Student: A loop tryptophan marks this site on a Hymenobacter thiol-disulfide isomerase/thioredoxin, and the binder is a nanobody.

The target sequence is: MPVTKATDADFQQLLQDNEKVVVKYYADWCGNCRLFSPKFKRLAEAHEGIAFLDVNAETSPEARKLASVTNLPFFAVFRNGELVETVAASKEEAVASLISRLN

The starting nanobody is: EVQLVESGGGVVQPGGSLRLSCAASGFTLSRHPMAWYRQAAGIERELIASIEIFGDTKYVDSVKGRFTISRDNSENTMYLQMNSLRAEDTGLYYCARFNPVTREYSYWGQGTLVTVSS

Structure prediction before any mutation:
Amino acid sequence: MPVTKATDADFQQLLQDNEKVVVKYYADWCGNCRLFSPKFKRLAEAHEGIAFLDVNAETSPEARKLASVTNLPFFAVFRNGELVETVAASKEEAVASLISRLN
Amino acid sequence: EVQLVESGGGVVQPGGSLRLSCAASGFTLSRHPMAWYRQAAGIERELIASIEIFGDTKYVDSVKGRFTISRDNSENTMYLQMNSLRAEDTGLYYCARFNPVTREYSYWGQGTLVTVSS
């Protein structure tokens, strides 16, 4: 599935509309966030049935607060609108492990 | 070169106040989680306060309400305001930067000594 940009305007609706959601939190100054973008796209292509969201943590503070973002890049998985688990990581393997929590 | 330099320690009576500074160079302080540690003689360093990149703070119970962590991004400096100081607050105080690879706070300066005595 394609990665969807989400903001505070639609983040809650996207959590309600999708059973399984993975979120990448980024900021424009975050080089590791940019380097992760192609990895996140590959993960999204490999996991049909999961919504993959990109959220700018600086401009979407409400979406950021739902996952208690502490560092960047930051990843959170939601099931049925509820936070399941998070990781602050730049390695694809850590994010893949996080996604497996949705099984 | 990444550097942290602690300053502002000294000798103070119980009930007094001190403000510690942690000047950072070689990186942007506000883009990393940061912390204050203290080490009393014969004891391992203890995390006492932290601030994440979006400004949320955490404190251990023994300093909560008395100590305040803050930062000034224009000066690239973190602070620890210490009020109502007690004898058990005596020790070396260090600032540390979070290392996302090891998932631990690391990078210590020489520390700044705080002595609380009558």

How do they meet?

Tutor: The structures are modeled, so every effect on binding is a prediction, not a measurement. Numbering runs sequentially along each chain, without an antibody scheme. In the nanobody's first binding loop, CDR1, Arg31 rests on that tryptophan, Trp29, and Pro33 on target Asn71. In CDR2, Glu52 meets target Thr70, while Ile53 lies against target Trp29, Asn71 and Leu72. Its neighbor Phe54 sits among target Ala57, Glu58, Arg64, Val69 and Leu72.

Student: What is your verdict on E52N+F98I+R103N: a help, a hindrance, or neither?

Tutor: A predicted hindrance. In the starting nanobody, Glu52 contacts target Thr70, while in CDR3 Phe98 grazes target Asn71 and Arg103 grazes target Val87 and Ala88. The mutant has no reliable bound structure, and this comparison cannot separate the three substitutions.

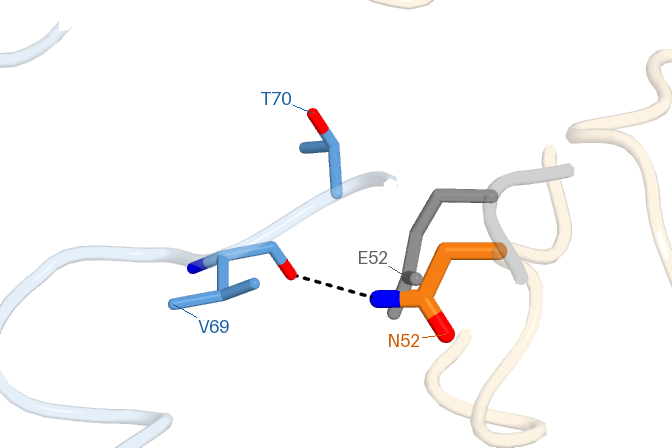
E52N is shown near target Val69 and Thr70, with the old side chain gray, the new one orange and target residues blue. In every panel, a dashed line is a polar contact in that particular model; the text counts only contacts that most of the models share.

Student: Is binding impaired by I53N+F54Y?

Tutor: Yes, it is predicted to be. Both original side chains touch target Leu72, and the mutant cannot be placed with confidence. Adding an amide and a hydroxyl may be costly here, since polar groups shed water on burial and need replacement partners.

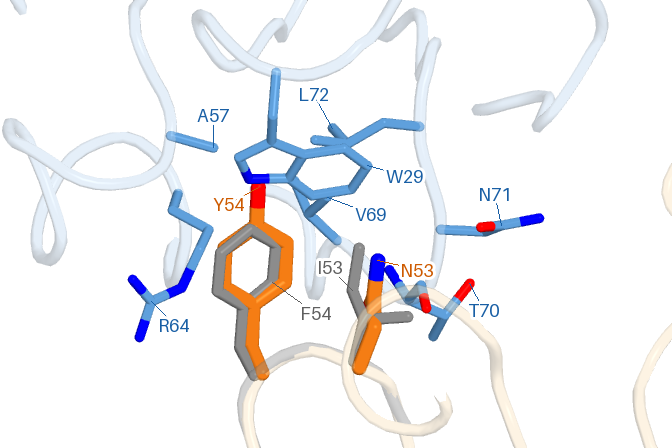
I53N+F54Y is laid onto the earlier pose, near target Trp29, Arg64, Val69 and Leu72.

Student: True or false: E52N alone makes the nanobody a weaker binder.

Tutor: True, as modeled. Asparagine is neutral and shorter than glutamate, so it might reach target Thr70 less well, though the mutant's placement is too uncertain to tell.

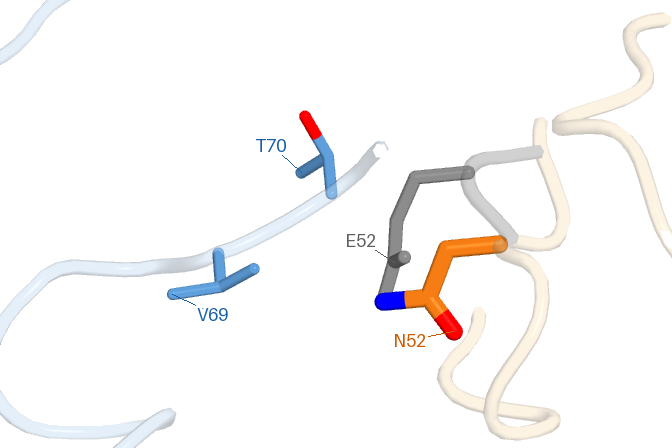
E52N appears beside target Val69 and Thr70.

Student: Can you tell me whether F98I improves or worsens binding?

Tutor: It worsens predicted binding. The nanobody's Phe98 only brushes target Asn71, yet replacing its flat ring with a branched side chain leaves no dependable pose. So light a contact does not explain the loss.

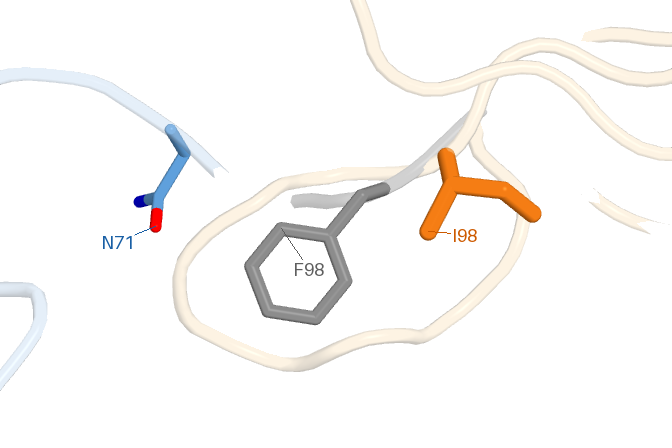
F98I is shown with target Asn71.

Student: Is binding preserved, improved, or reduced following P33G+I53L?

Tutor: Reduced, in the prediction. Both original residues touch target Asn71, and their replacements' contacts are uncertain. Glycine may loosen CDR1, or leucine's different branching may fit poorly beside target Trp29 and Leu72.

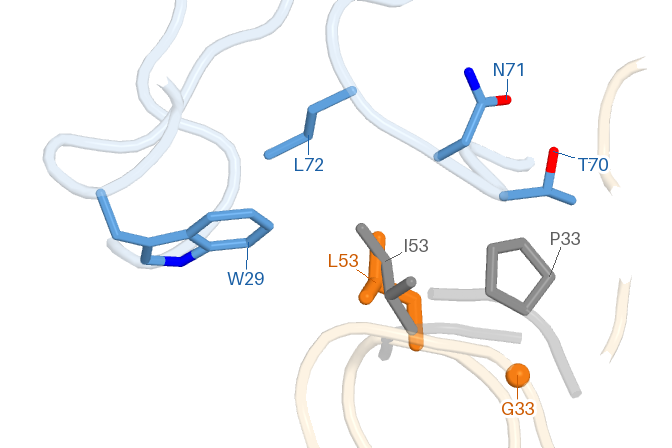
P33G+I53L appears with target Trp29, Thr70, Asn71 and Leu72.

Student: What happens to binding if we go with F54G?

Tutor: It is expected to weaken. Glycine removes the whole side chain that nestles among target Ala57, Glu58, Arg64, Val69 and Leu72, and no convincing pose remains. Lost packing is a likely cause.

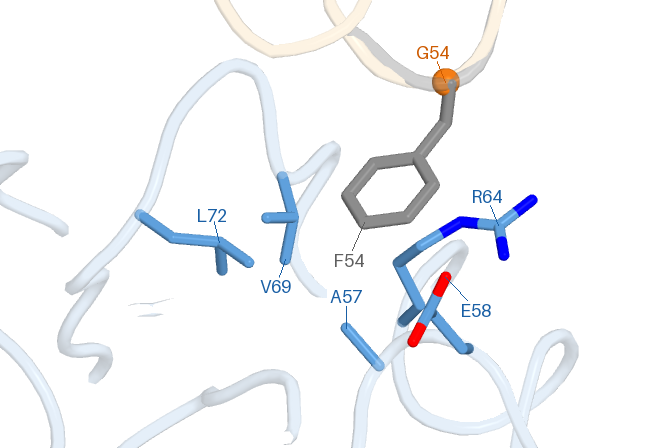
F54G is overlaid on the earlier pose, among target Ala57, Glu58, Arg64, Val69 and Leu72.

Student: Is P33T+F54D a help, a hindrance, or neither?

Tutor: A hindrance to computed binding, so the start remains the current lead. Threonine replaces the proline against target Asn71, and a small carboxylate replaces the phenyl ring. Aspartate might seem a partner for target Arg64, but no trustworthy structure emerges to support that pairing.

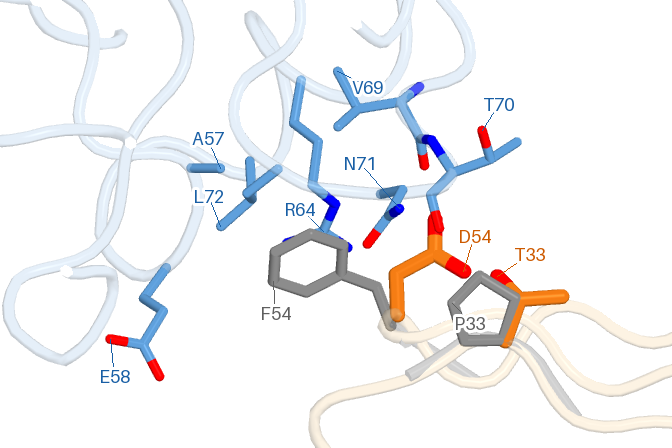
P33T+F54D is laid onto the earlier pose, near target Glu58, Arg64, Val69 and Asn71.

Student: Is binding impaired by E52Y+P100S?

Tutor: Not at all; predicted binding is enhanced, and this becomes the current lead. Tyr52 keeps the contact with target Thr70, and the nanobody's Ile53 gains a backbone-to-backbone hydrogen bond with that threonine. In CDR3, Ser100 skims target Asn71 as proline does, and also Asn32. The tyrosine ring may seat CDR2 better, but neither substitution is tested alone.

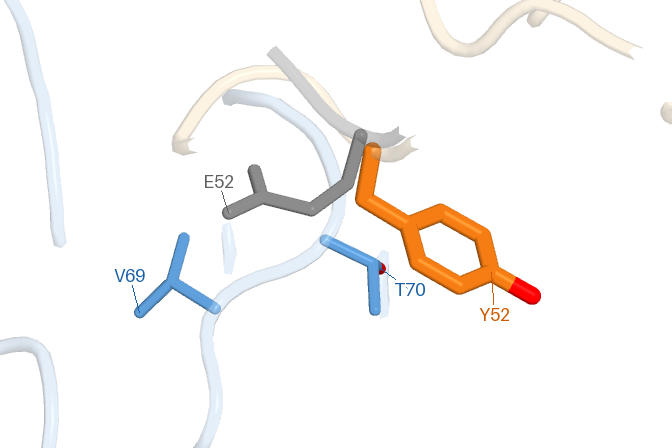
E52Y is shown beside target Val69 and Thr70.

Student: True or false: R31D+P33E+R103Q weakens binding.

Tutor: False; predicted binding becomes far stronger, and all three join the current lead. Asp31 stays on target Trp29. Glu33 keeps proline's contact with target Asn71, adds a backbone hydrogen bond to it, and reaches Thr70. Gln103 settles against target Ala89, which arginine only grazes. The nanobody's Phe98 now presses on target Asn71 and Ala88, and its Ser100 on Ala89. CDR3 appears better seated, though the credit belongs to the set.

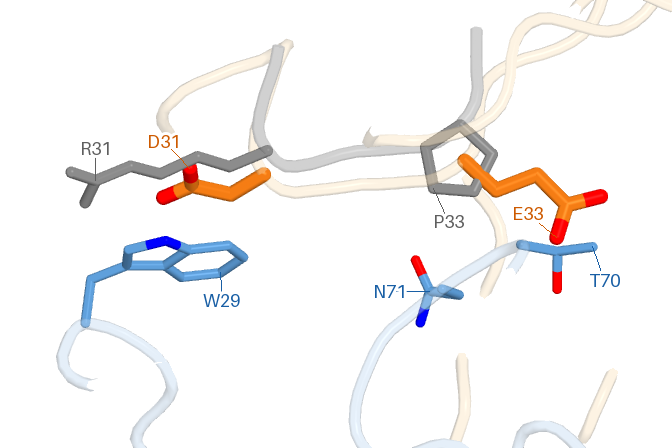
R31D+P33E appears with target Trp29, Thr70 and Asn71.

Student: Does E33Q+I53N improve or worsen binding?

Tutor: It greatly worsens modeled binding. In the current lead, Glu33 and Ile53 hydrogen-bond to target Asn71 and Thr70, respectively; the mutant has no credible pose. Both mutants containing I53N fare badly, suggesting that target Trp29 and Leu72 prefer a nonpolar neighbor, although each carries another substitution.

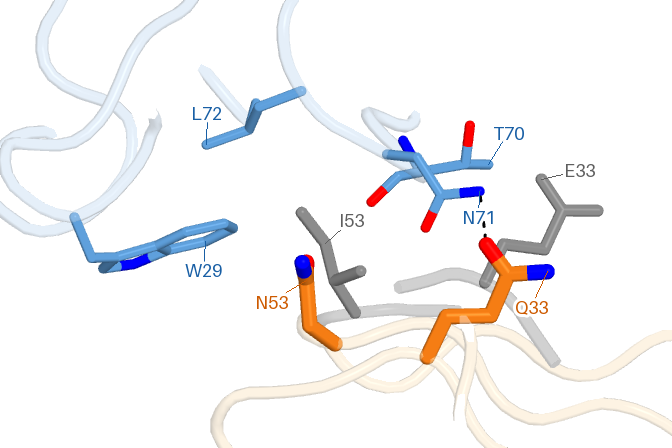
E33Q+I53N is shown near target Trp29, Thr70, Asn71 and Leu72.

Student: Is binding preserved, improved, or reduced following F54V?

Tutor: Sharply reduced, by prediction, with the binding orientation left uncertain. Valine is hydrophobic but probably too short to span target Ala57, Glu58, Arg64 and Val69 as phenylalanine does. Even charged residues like these offer carbon chains for a ring to lean on.

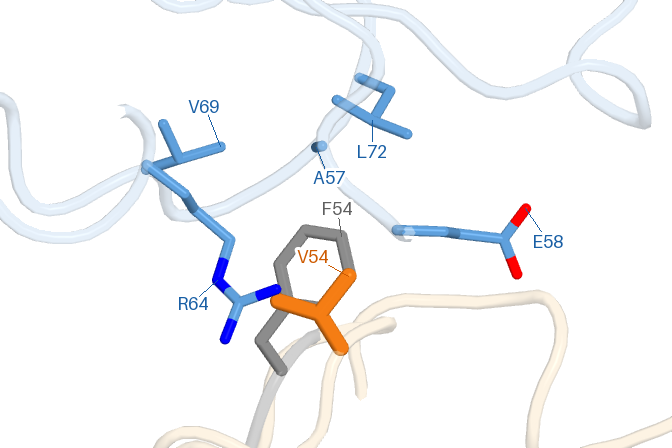
F54V appears among target Ala57, Glu58, Arg64, Val69 and Leu72.

Student: What happens to binding with Y52R?

Tutor: It gets much weaker in the model. The ring against target Thr70 gives way to a flexible, positively charged chain, and no reliable pose results. Length alone apparently cannot replace tyrosine's flat surface.

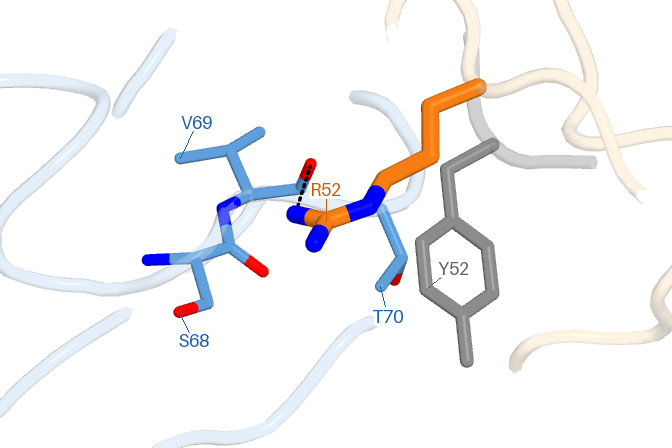
Y52R is shown beside target Ser68, Val69 and Thr70.

Student: Your verdict on D31S+Y52W+F54I: help, hindrance, or neither?

Tutor: A large predicted hindrance. This changes the partners of target Trp29, Thr70 and the Val69 patch together, leaving the new contacts unclear. Isoleucine may share valine's shortcomings at nanobody position 54, so tryptophan at 52 cannot be judged separately.

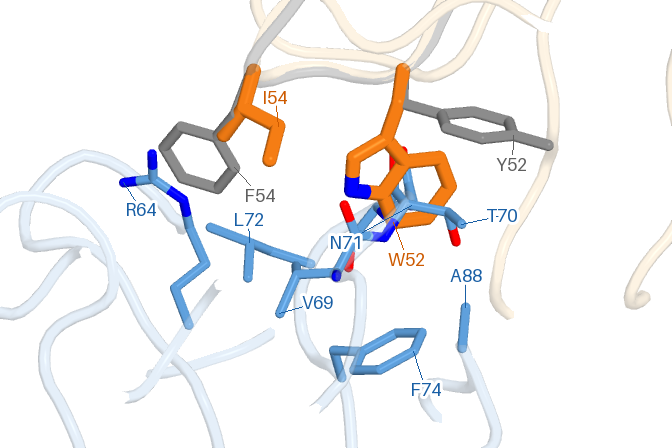
Y52W+F54I is overlaid on the earlier pose, near target Arg64, Val69, Thr70 and Leu72.

Student: Is binding impaired by D31L?

Tutor: Yes, predicted binding is impaired. Leucine lies against target Trp29 just as aspartate does, so the contacts do not explain the drop. A greasier side chain is not automatically a better partner for tryptophan.

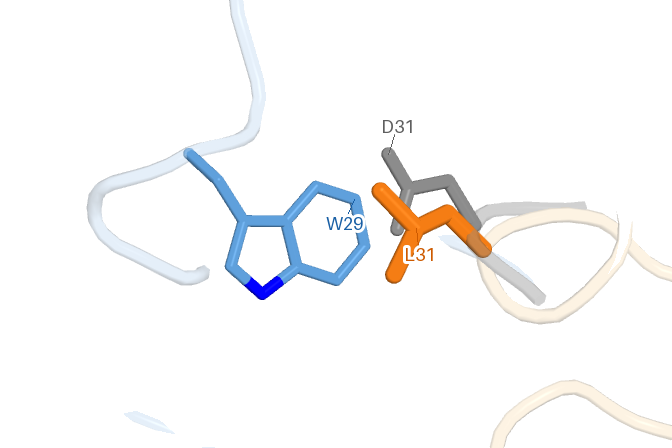
D31L appears next to target Trp29.

Student: True or false: D31I+Y52D+Q103G makes a weaker binder.

Tutor: True, and much weaker by prediction. Ile31 and Asp52 still meet target Trp29 and Thr70, but Gly103 only skims Ala88 and Ala89. The nanobody's Glu33 loses its packing on target Thr70, and its Ser100 loses Ala89. Ser100 also trades its hydrogen bond with target Ser90 for a backbone one and gains a bond to Asn32, while neighboring Val101 pairs backbones with Ser90. These new hydrogen bonds apparently cannot offset the lost packing.

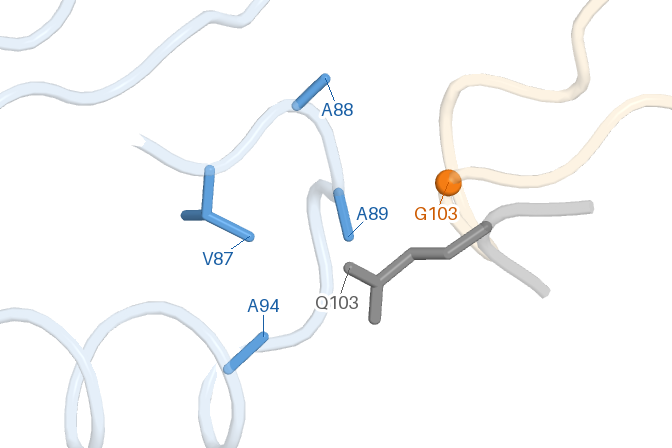
Q103G is shown with target Val87, Ala88, Ala89 and Ala94.

Student: Can you tell me whether Y52D+Q103N improves or worsens binding?

Tutor: It worsens computed binding severely. The side chains facing target Thr70 and Ala89 both shrink, and the mutant cannot be confidently positioned. Lost reach or the added negative charge could be responsible.

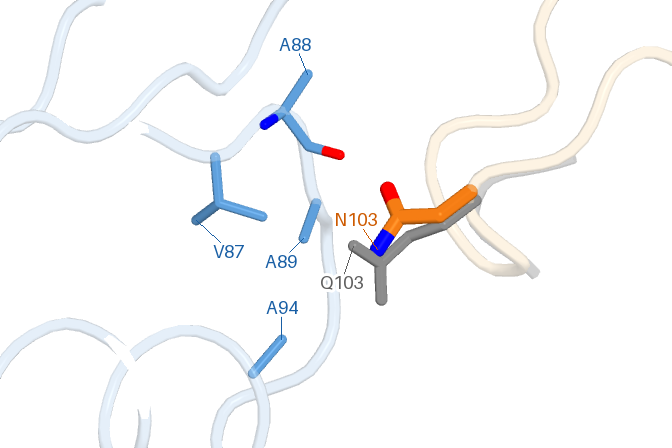
Q103N is laid onto the earlier pose, near target Val87, Ala88, Ala89 and Ala94.

Student: What happens to binding if we go with D31H?

Tutor: It is predicted to improve, making this the current lead. Histidine keeps aspartate's contact with target Trp29. Its flat, polar ring may suit the indole better than either a carboxylate or leucine's branched chain, though that is an inference.

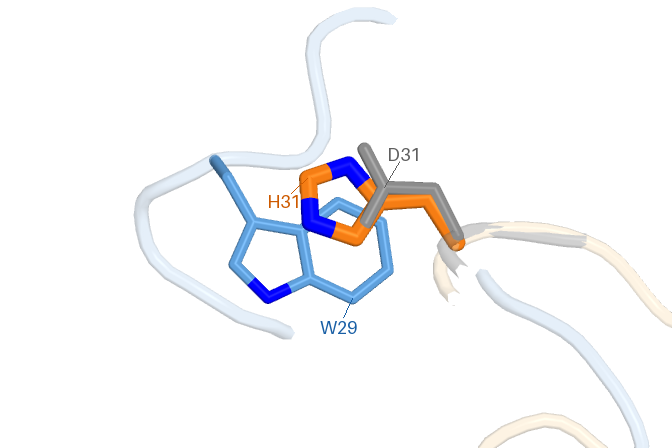
D31H appears next to target Trp29.

Student: Which design ranks best overall?

Tutor: The one carrying R31H+P33E+E52Y+P100S+R103Q, predicted to bind far better than the start, with a confidently modeled interface.

Its sequence is: EVQLVESGGGVVQPGGSLRLSCAASGFTLSHHEMAWYRQAAGIERELIASIYIFGDTKYVDSVKGRFTISRDNSENTMYLQMNSLRAEDTGLYYCARFNSVTQEYSYWGQGTLVTVSS

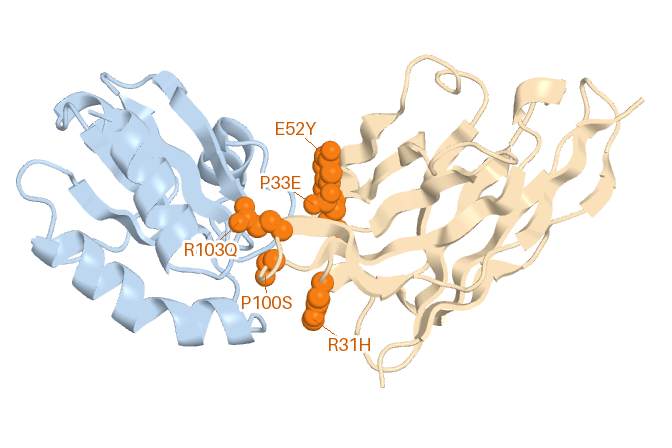
The whole final complex shows the target in pale blue, the nanobody in pale orange, and side chains that differ from the start as orange spheres.

Student: So what does this target want from a binder?

Tutor: The predictions favor close packing against its loops, supported by backbone hydrogen bonds. In CDR2, that means tyrosine at 52 on target Thr70, nonpolar isoleucine at 53 against target Trp29, Asn71 and Leu72, and phenylalanine at 54 among target Ala57, Glu58, Arg64 and Val69. In CDR1, they favor histidine at 31 on target Trp29 and glutamate at 33 on Asn71. In CDR3, Phe98 bridges target Asn71 and Ala88, the small, polar Ser100 hydrogen-bonds to target Ser90, Val101 rests on target Lys91, and the neutral Gln103 meets target Ala89.

Single substitutions support the choices at nanobody positions 31, 52, 54 and 98. Those at 33, 53, 100 and 103 rest on combinations, and 101 is never varied. The predictions argue against shrinking Phe54, or placing leucine at 31, asparagine or arginine at 52, or isoleucine at 98. Less directly, they also disfavor aspartate at 52, asparagine at 53 and a shorter side chain at 103.